Mutating a nanobody against an ABM domain-containing protein

A valine on a loop is the landmark of this site on an ABM domain-containing protein from Comamonadaceae. Around it lie helices bearing threonine, histidine, leucine and charged side chains. The binder is a 120-residue nanobody, numbered sequentially along its chain rather than by an antibody scheme.

Target sequence: MREALQTLETHTRTEVGCLEFTFFQALSNPDAFVLIETFSSQEALDLHMRLPHTQAFFKAQLVIGVDVESLG

Starting binder sequence: QVQLQESGGGLVQAGGSLRLSCAASGRTDSIMYMAWFRQTPGKEREFVAAIYLEIDSTLYADSVKGRLTISRGNAKNTVSLQMNVLKPDDTAVYYCAANVIEGNEPYRYWGQGTQVTVSS

Predicted starting complex, target first:
């Protein structure tokens, strides 16, 4: 699981519209993660959701209990 | 291992149009997106436009939206930047860039740039 999150971070951070994309793991619950993400625009976020690395991550269904918070 | 060659720069009057082209060669199969950046002396390179080739989707800087259009060129691994209603503020060296991921590592390659000058 950690490797899949790190891969998504690396690929997403290379997107031209990505300003922040970081997973944080809970200290007392190693299966719980929070994602902090910031994109330069709604268009950049919409593009991110269509990109192959994002789609492959969700298709693999590897993550349970991740809360996503978008700041922007 | 990606080489980029820009073309099409030049001098144009304000309100005019110009079309830039960029051809990629080498290991082009791993290109995630191609993009245009621009730079004026003393400033950082500024994002202009990008196209994600696999899904044919584009992204633009707000300052150029509606005036500049990035598109896939006629030749494989070629992109174009159509520049309309040009302003003196568009004067810059325009750089083509290609972002790739190889072995889970990101790389960015740059062309040598082409000068665009917009006169009043």

All structures and outcomes here are computed predictions, and none has been confirmed by experiment.

At the start, binder Tyr33 and Tyr52 hydrogen-bond to the backbone of target Thr14 and Val16, respectively. Binder Phe47 and Leu59 pack against Val16, and binder Lys65 forms a salt bridge with target Glu43. Every mutation is in the binder, and each mutant is built on and compared with the best design so far.

1. What does Ile101 to Val do to the predicted strength of the complex? Nothing notable. Both side chains at this CDR3 position rest against target His11 and Thr14, so isoleucine's extra carbon seems dispensable. Ile101 stays.

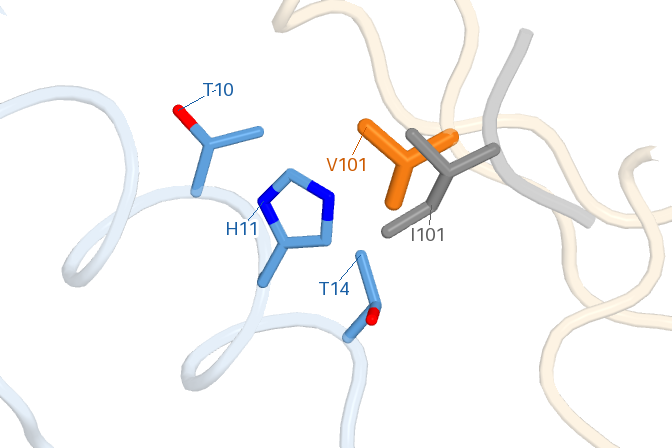
Ile101 to Val near target Thr10, His11 and Thr14, with the old side chain gray, the new one orange and target residues blue. Here and below, any dashes link polar atoms that lie close in one sampled model; some don't hold up in repeat predictions, and the text doesn't count them.

2. What verdict describes the predicted binding effect of Tyr33 to Trp together with Ser57 to Gly? Improvement. In CDR1, Trp33 keeps the hydrogen bond to target Thr14's backbone and the packing on Val16, but leaves Glu15. In CDR2, Gly57 only grazes target Leu47 and Arg50, as serine does. Binder Tyr52 gains contact with Val16, while binder Leu59 loses it. Neither mutation can be credited alone, and both are carried forward.

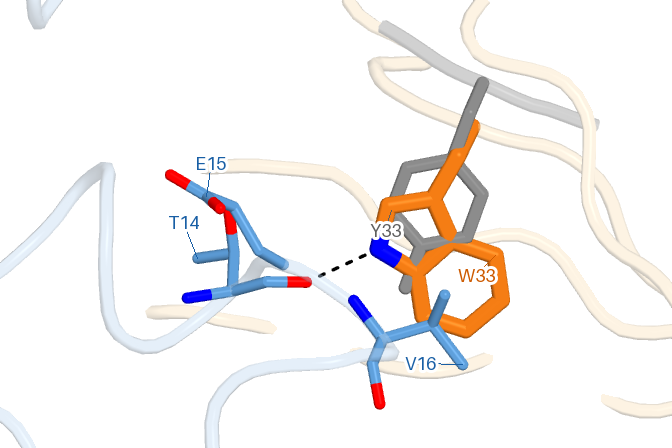
Tyr33 to Trp beside target Thr14, Glu15 and Val16.

3. True or false: with Trp33 to Tyr and Ile55 to Trp, predicted binding falls below that of the best design so far? True, and by a wide margin. The mutant has no reliable placement on the target. Since the starting design docks with Tyr33, suspicion falls on the bulky ring replacing Ile55 against target Arg50 and Leu51, though the pair leaves the cause uncertain.

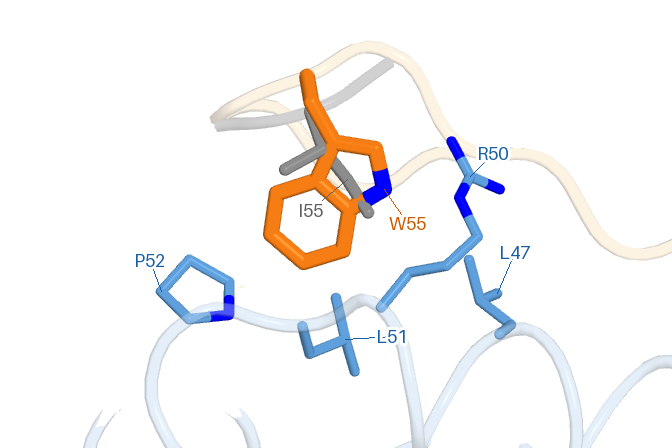
Ile55 to Trp, laid onto the earlier design's pose, near target Leu47, Arg50, Leu51 and Pro52.

4. What is the verdict on Glu54 to Ser? Neutral, with predicted binding about the same. Either side chain at this CDR2 position lies against target Pro52, a contact that apparently needs no negative charge. Glu54 remains for now.

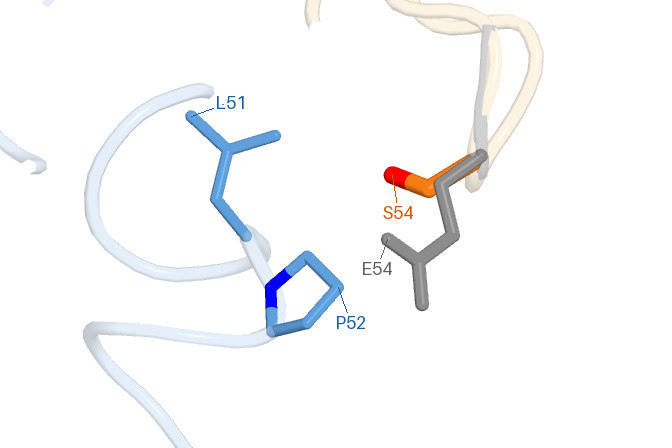
Glu54 to Ser beside target Leu51 and Pro52.

5. Would you keep Glu105 to Ile or drop it? Either way, as predicted binding hardly shifts. This CDR3 position makes no lasting contact with the target as glutamate or isoleucine, so the added hydrophobic surface probably has nothing to meet. Glu105 stays.

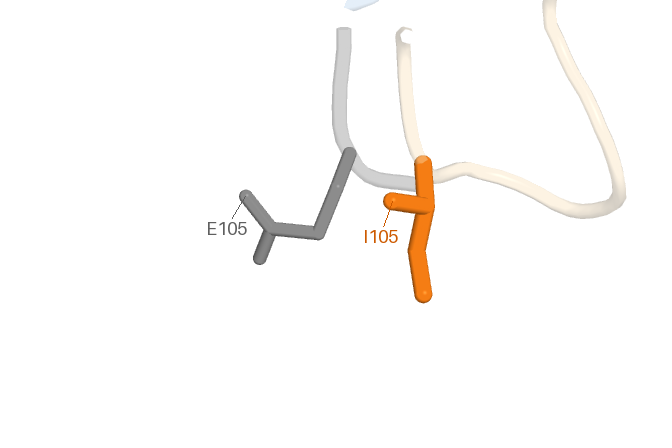
Glu105 to Ile, with no target residue close enough to draw.

6. How does Tyr52 to Leu affect the modelled strength of the complex? It weakens it greatly, leaving the binder's position uncertain. In CDR2, Tyr52 packs against target Glu15, Val16, Leu47 and Leu51 and hydrogen-bonds to Val16's backbone. Leucine is hydrophobic too, but probably cannot replace the broad ring and hydroxyl that link the target's loop to its helix.

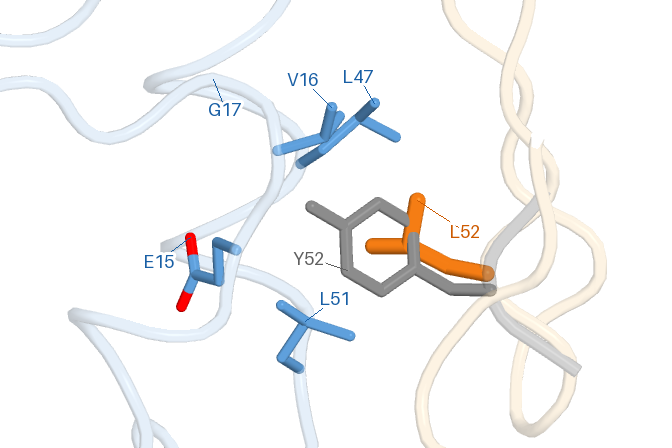
Tyr52 to Leu among target Glu15, Val16, Gly17, Leu47 and Leu51.

7. What does Gly57 to Val mean for predicted binding? Decline. Glycine only brushes target Leu47 and Arg50, yet with valine no dependable complex emerges. A branched side chain may crowd this spot or disfavor the backbone shape of CDR2.

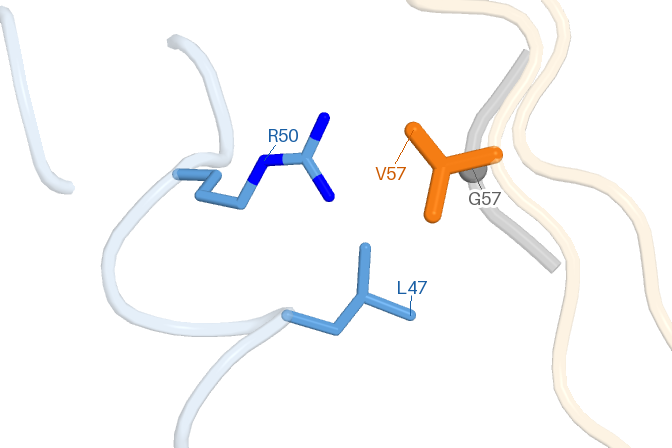
Gly57 to Val near target Leu47 and Arg50.

8. True or false: with Ile55 to Lys, the binder is predicted to hold the target at least as well as before? False; it binds less well in the model and finds no convincing position. Ile55 sits against target Arg50 and Leu51. Lysine would bring a positive charge near the arginine and give the leucine a poorer nonpolar partner.

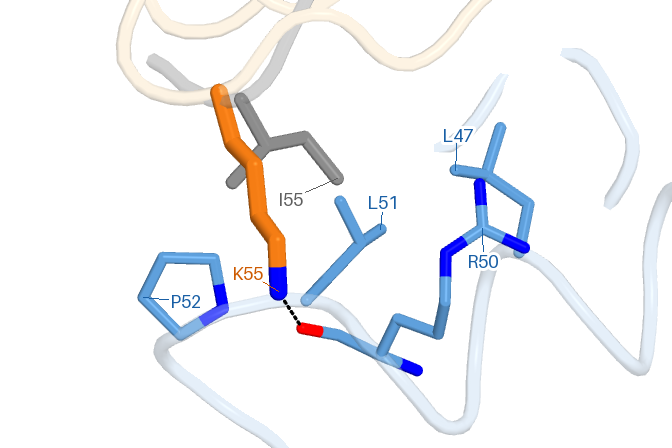
Ile55 to Lys near target Leu47, Arg50, Leu51 and Pro52.

9. What is the verdict on Asn99 to Ala? Very favorable, with much stronger predicted binding. In CDR3, Asn99 hydrogen-bonds to the backbone of target Thr14, which alanine scarcely reaches. However, binder Met32 now packs against target His11 and His53. The smaller residue may let the binder settle closer, outweighing the lost bond. Ala99 is carried forward.

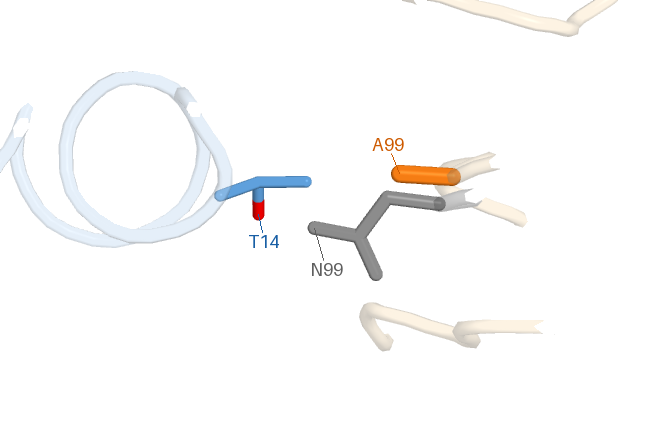
Asn99 to Ala beside target Thr14.

10. With Ala99 in place, would you keep Glu54 to Ser or drop it? Keep it, because predicted binding improves. Serine meets target Pro52 just as glutamate does, so the contacts do not explain the gain. The same mutation is neutral in mutant 4, which suggests that its value depends on the rest of the binder. Ser54 joins the best design so far.

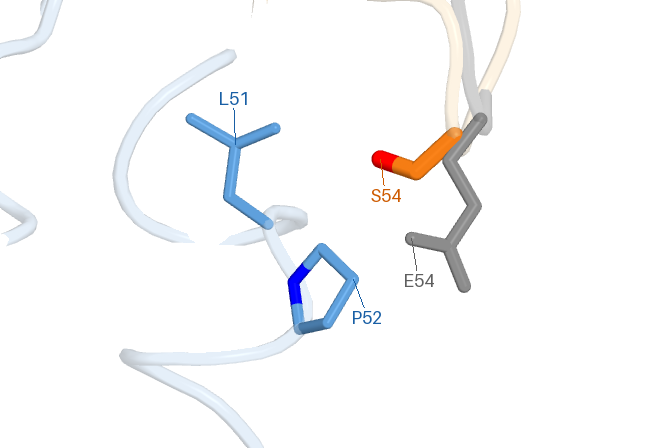
Glu54 to Ser in the Ala99 design, beside target Leu51 and Pro52.

11. What does Tyr52 to Gly do to the computed strength of the complex? It weakens it severely, and no trustworthy arrangement is found. Glycine offers nothing to replace tyrosine's packing on target Glu15, Val16, Leu47 and Leu51. Together with the leucine mutant, this suggests that the site depends on the large aromatic side chain.

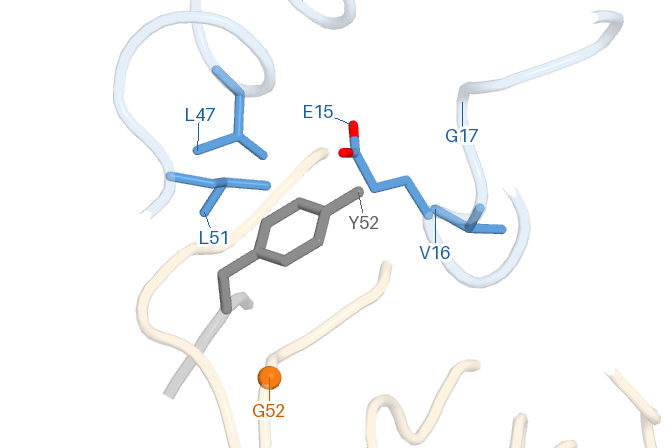
Tyr52 to Gly among target Glu15, Val16, Gly17, Leu47 and Leu51.

12. What verdict sums up the predicted binding effect of Thr58 to Met? None. Both residues make only glancing contact with target Leu47 from CDR2, so methionine's extra length appears to go unused. Thr58 is retained.

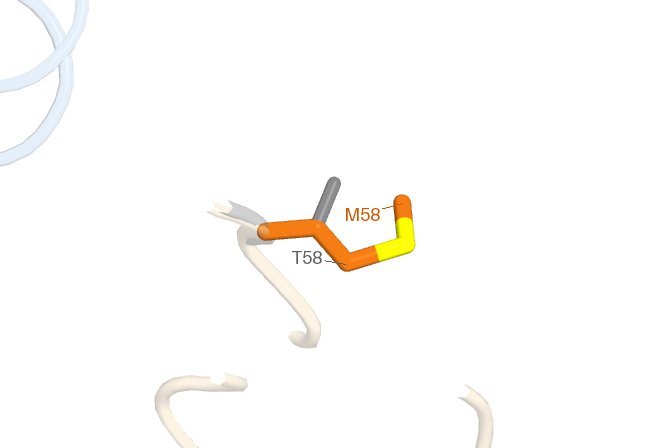
Thr58 to Met, with no target residue near enough to show.

13. True or false: with Ala99 to Thr, the binder is no longer predicted to match the best design so far? True, its modelled binding is far weaker. Threonine packs on target Thr14, and binder Ile55 gains target Pro52. But binder Met32 loses target Glu15 and His53, and binder Trp33 loses the Glu15 contact it has by now picked up. Like asparagine, threonine may be too large to let CDR1 seat fully.

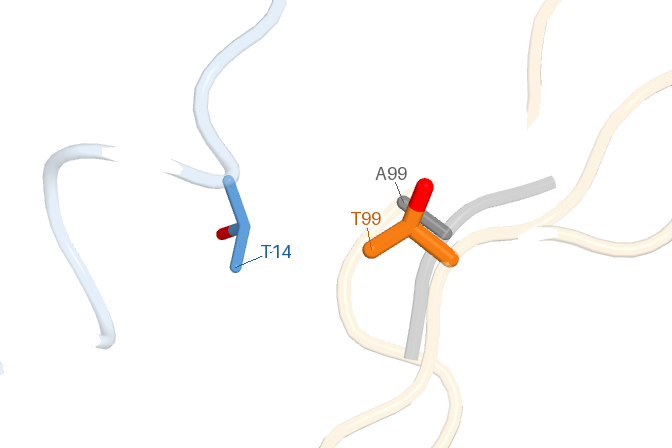
Ala99 to Thr beside target Thr14.

14. What is the verdict on Gly57 to Pro? Very unfavorable, with much weaker predicted binding. Proline presses on target Leu47, which glycine only skims, and binder Phe37 reaches target Val16. These new contacts do not account for the loss. As with valine, crowding or a restricted CDR2 backbone is a plausible cause.

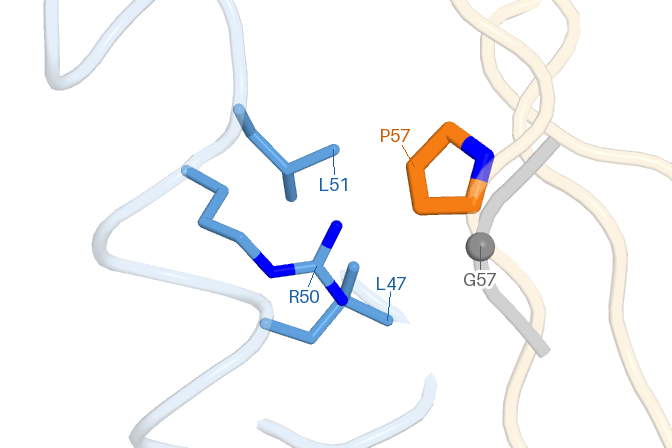
Gly57 to Pro near target Leu47, Arg50 and Leu51.

15. Would you keep Pro106 to Ile or drop it? Drop it, since predicted binding suffers badly. This CDR3 proline rests on target Thr14. Isoleucine also reaches target Thr10, and binder Ala50 meets target Val16, but binder Met32 loses both histidines and binder Trp33 loses target Glu15. The compact, rigid proline probably helps hold the binder in the position CDR1 needs.

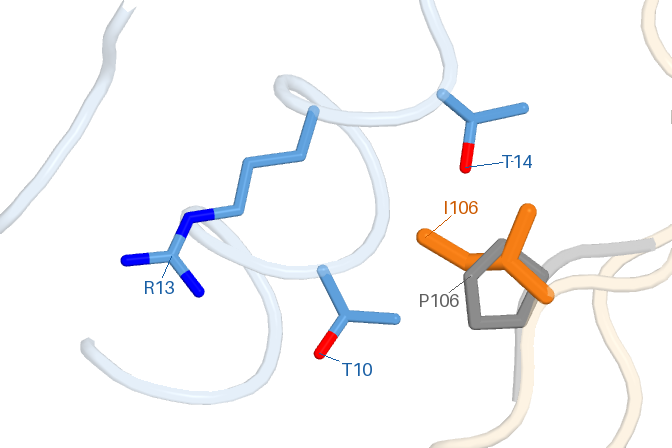
Pro106 to Ile near target Thr10, Arg13 and Thr14.

16. How does Met32 to Leu change the predicted strength of the complex? It weakens it sharply. From CDR1, methionine reaches target His11, Thr14, Glu15 and His53, while leucine keeps only Thr14. Binder Trp33 also loses target Glu15, and binder Leu59 loses target Leu47. A flexible, unbranched chain seems to fit between the histidines where a forked one cannot.

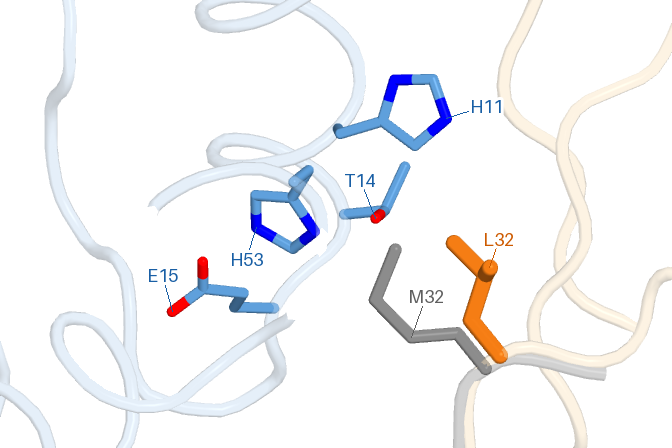
Met32 to Leu among target His11, Thr14, Glu15 and His53.

17. What is the expected binding consequence of Trp33 to Ile? Decline, and a steep one. Isoleucine touches target Glu15 but gives up the packing on Val16 and the hydrogen bond to Thr14's backbone. Binder Met32 loses target Glu15 and His53. Binder Tyr52 stops packing on Val16 and gains a bond to target Gly17's backbone, while binder Ala50 meets Val16. An aromatic hydrogen-bond donor, which both tyrosine and tryptophan supply, appears to anchor this region.

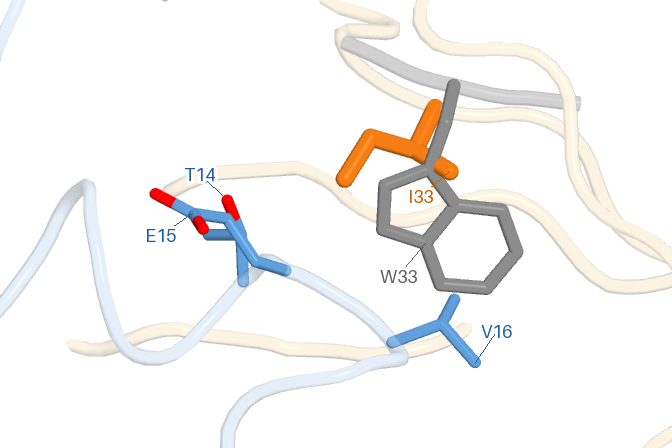
Trp33 to Ile beside target Thr14, Glu15 and Val16.

18. True or false: with Ser54 to Leu, predicted binding is at least as good as in the best design so far? False, the prediction is weaker. Both residues lie against target Pro52, so the contacts offer no explanation. Serine's advantage here over both leucine and glutamate hints that small size helps.

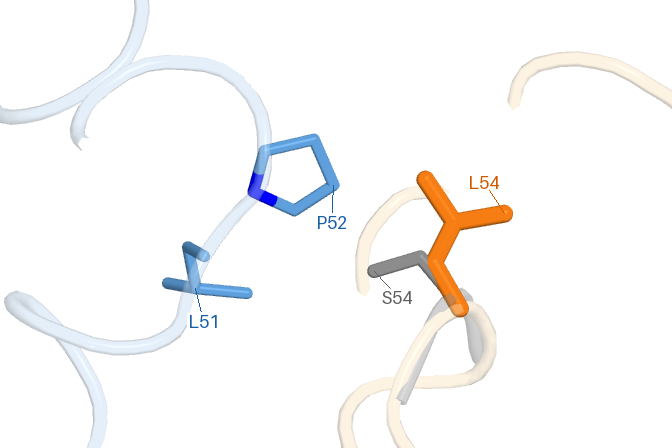
Ser54 to Leu beside target Leu51 and Pro52.

19. What is the verdict on Met32 to Val combined with Thr58 to Ala? Strongly unfavorable, with far weaker predicted binding. Valine loses target His11, Glu15 and His53 and only grazes Thr14, while position 58 still just brushes target Leu47. Binder Trp33, Ile101 and Pro106 lose target Glu15, Thr10 and Thr14, respectively. Mutants 12 and 16 make the loss of methionine the likelier cause, but this pair does not isolate it.

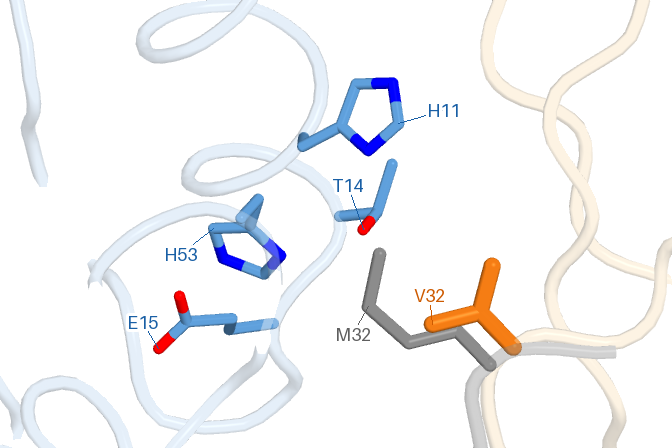
Met32 to Val among target His11, Thr14, Glu15 and His53.

The best design overall is mutant 10, which carries Tyr33 to Trp, Glu54 to Ser, Ser57 to Gly and Asn99 to Ala. Its interface is modelled with confidence, and it is predicted to bind far better than the starting design.

Final binder sequence: QVQLQESGGGLVQAGGSLRLSCAASGRTDSIMWMAWFRQTPGKEREFVAAIYLSIDGTLYADSVKGRLTISRGNAKNTVSLQMNVLKPDDTAVYYCAAAVIEGNEPYRYWGQGTQVTVSS

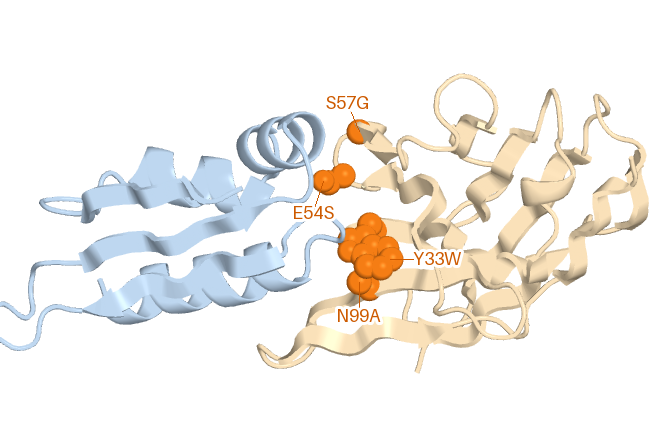
The whole final complex, with the target pale blue, the binder pale orange and the side chains that differ from the start as orange spheres.

What does this target want from a binder? The predictions favor aromatic hydrogen-bond donors along its Thr14 to Val16 stretch: binder Trp33 for the Thr14 backbone, and binder Tyr52 for the Val16 backbone and the neighboring leucines. They also favor a slender methionine at binder position 32, reaching target His11 and His53, a nonpolar isoleucine at 55 against target Leu51, and proline at 106 on target Thr14. Binder Phe47, Leu59 and the Lys65 salt bridge complete the interface, though no mutant tests them.

Small residues are preferred at binder positions 54, 57 and 99, here serine, glycine and alanine, while 58, 101 and 105 tolerate the single mutations tried. The predictions argue against replacing the aromatic anchors with aliphatic residues, branching at 32, a positive charge at 55, and valine or proline at 57. Above all, they discourage gaining a local contact at the cost of Met32's reach to the target's histidines.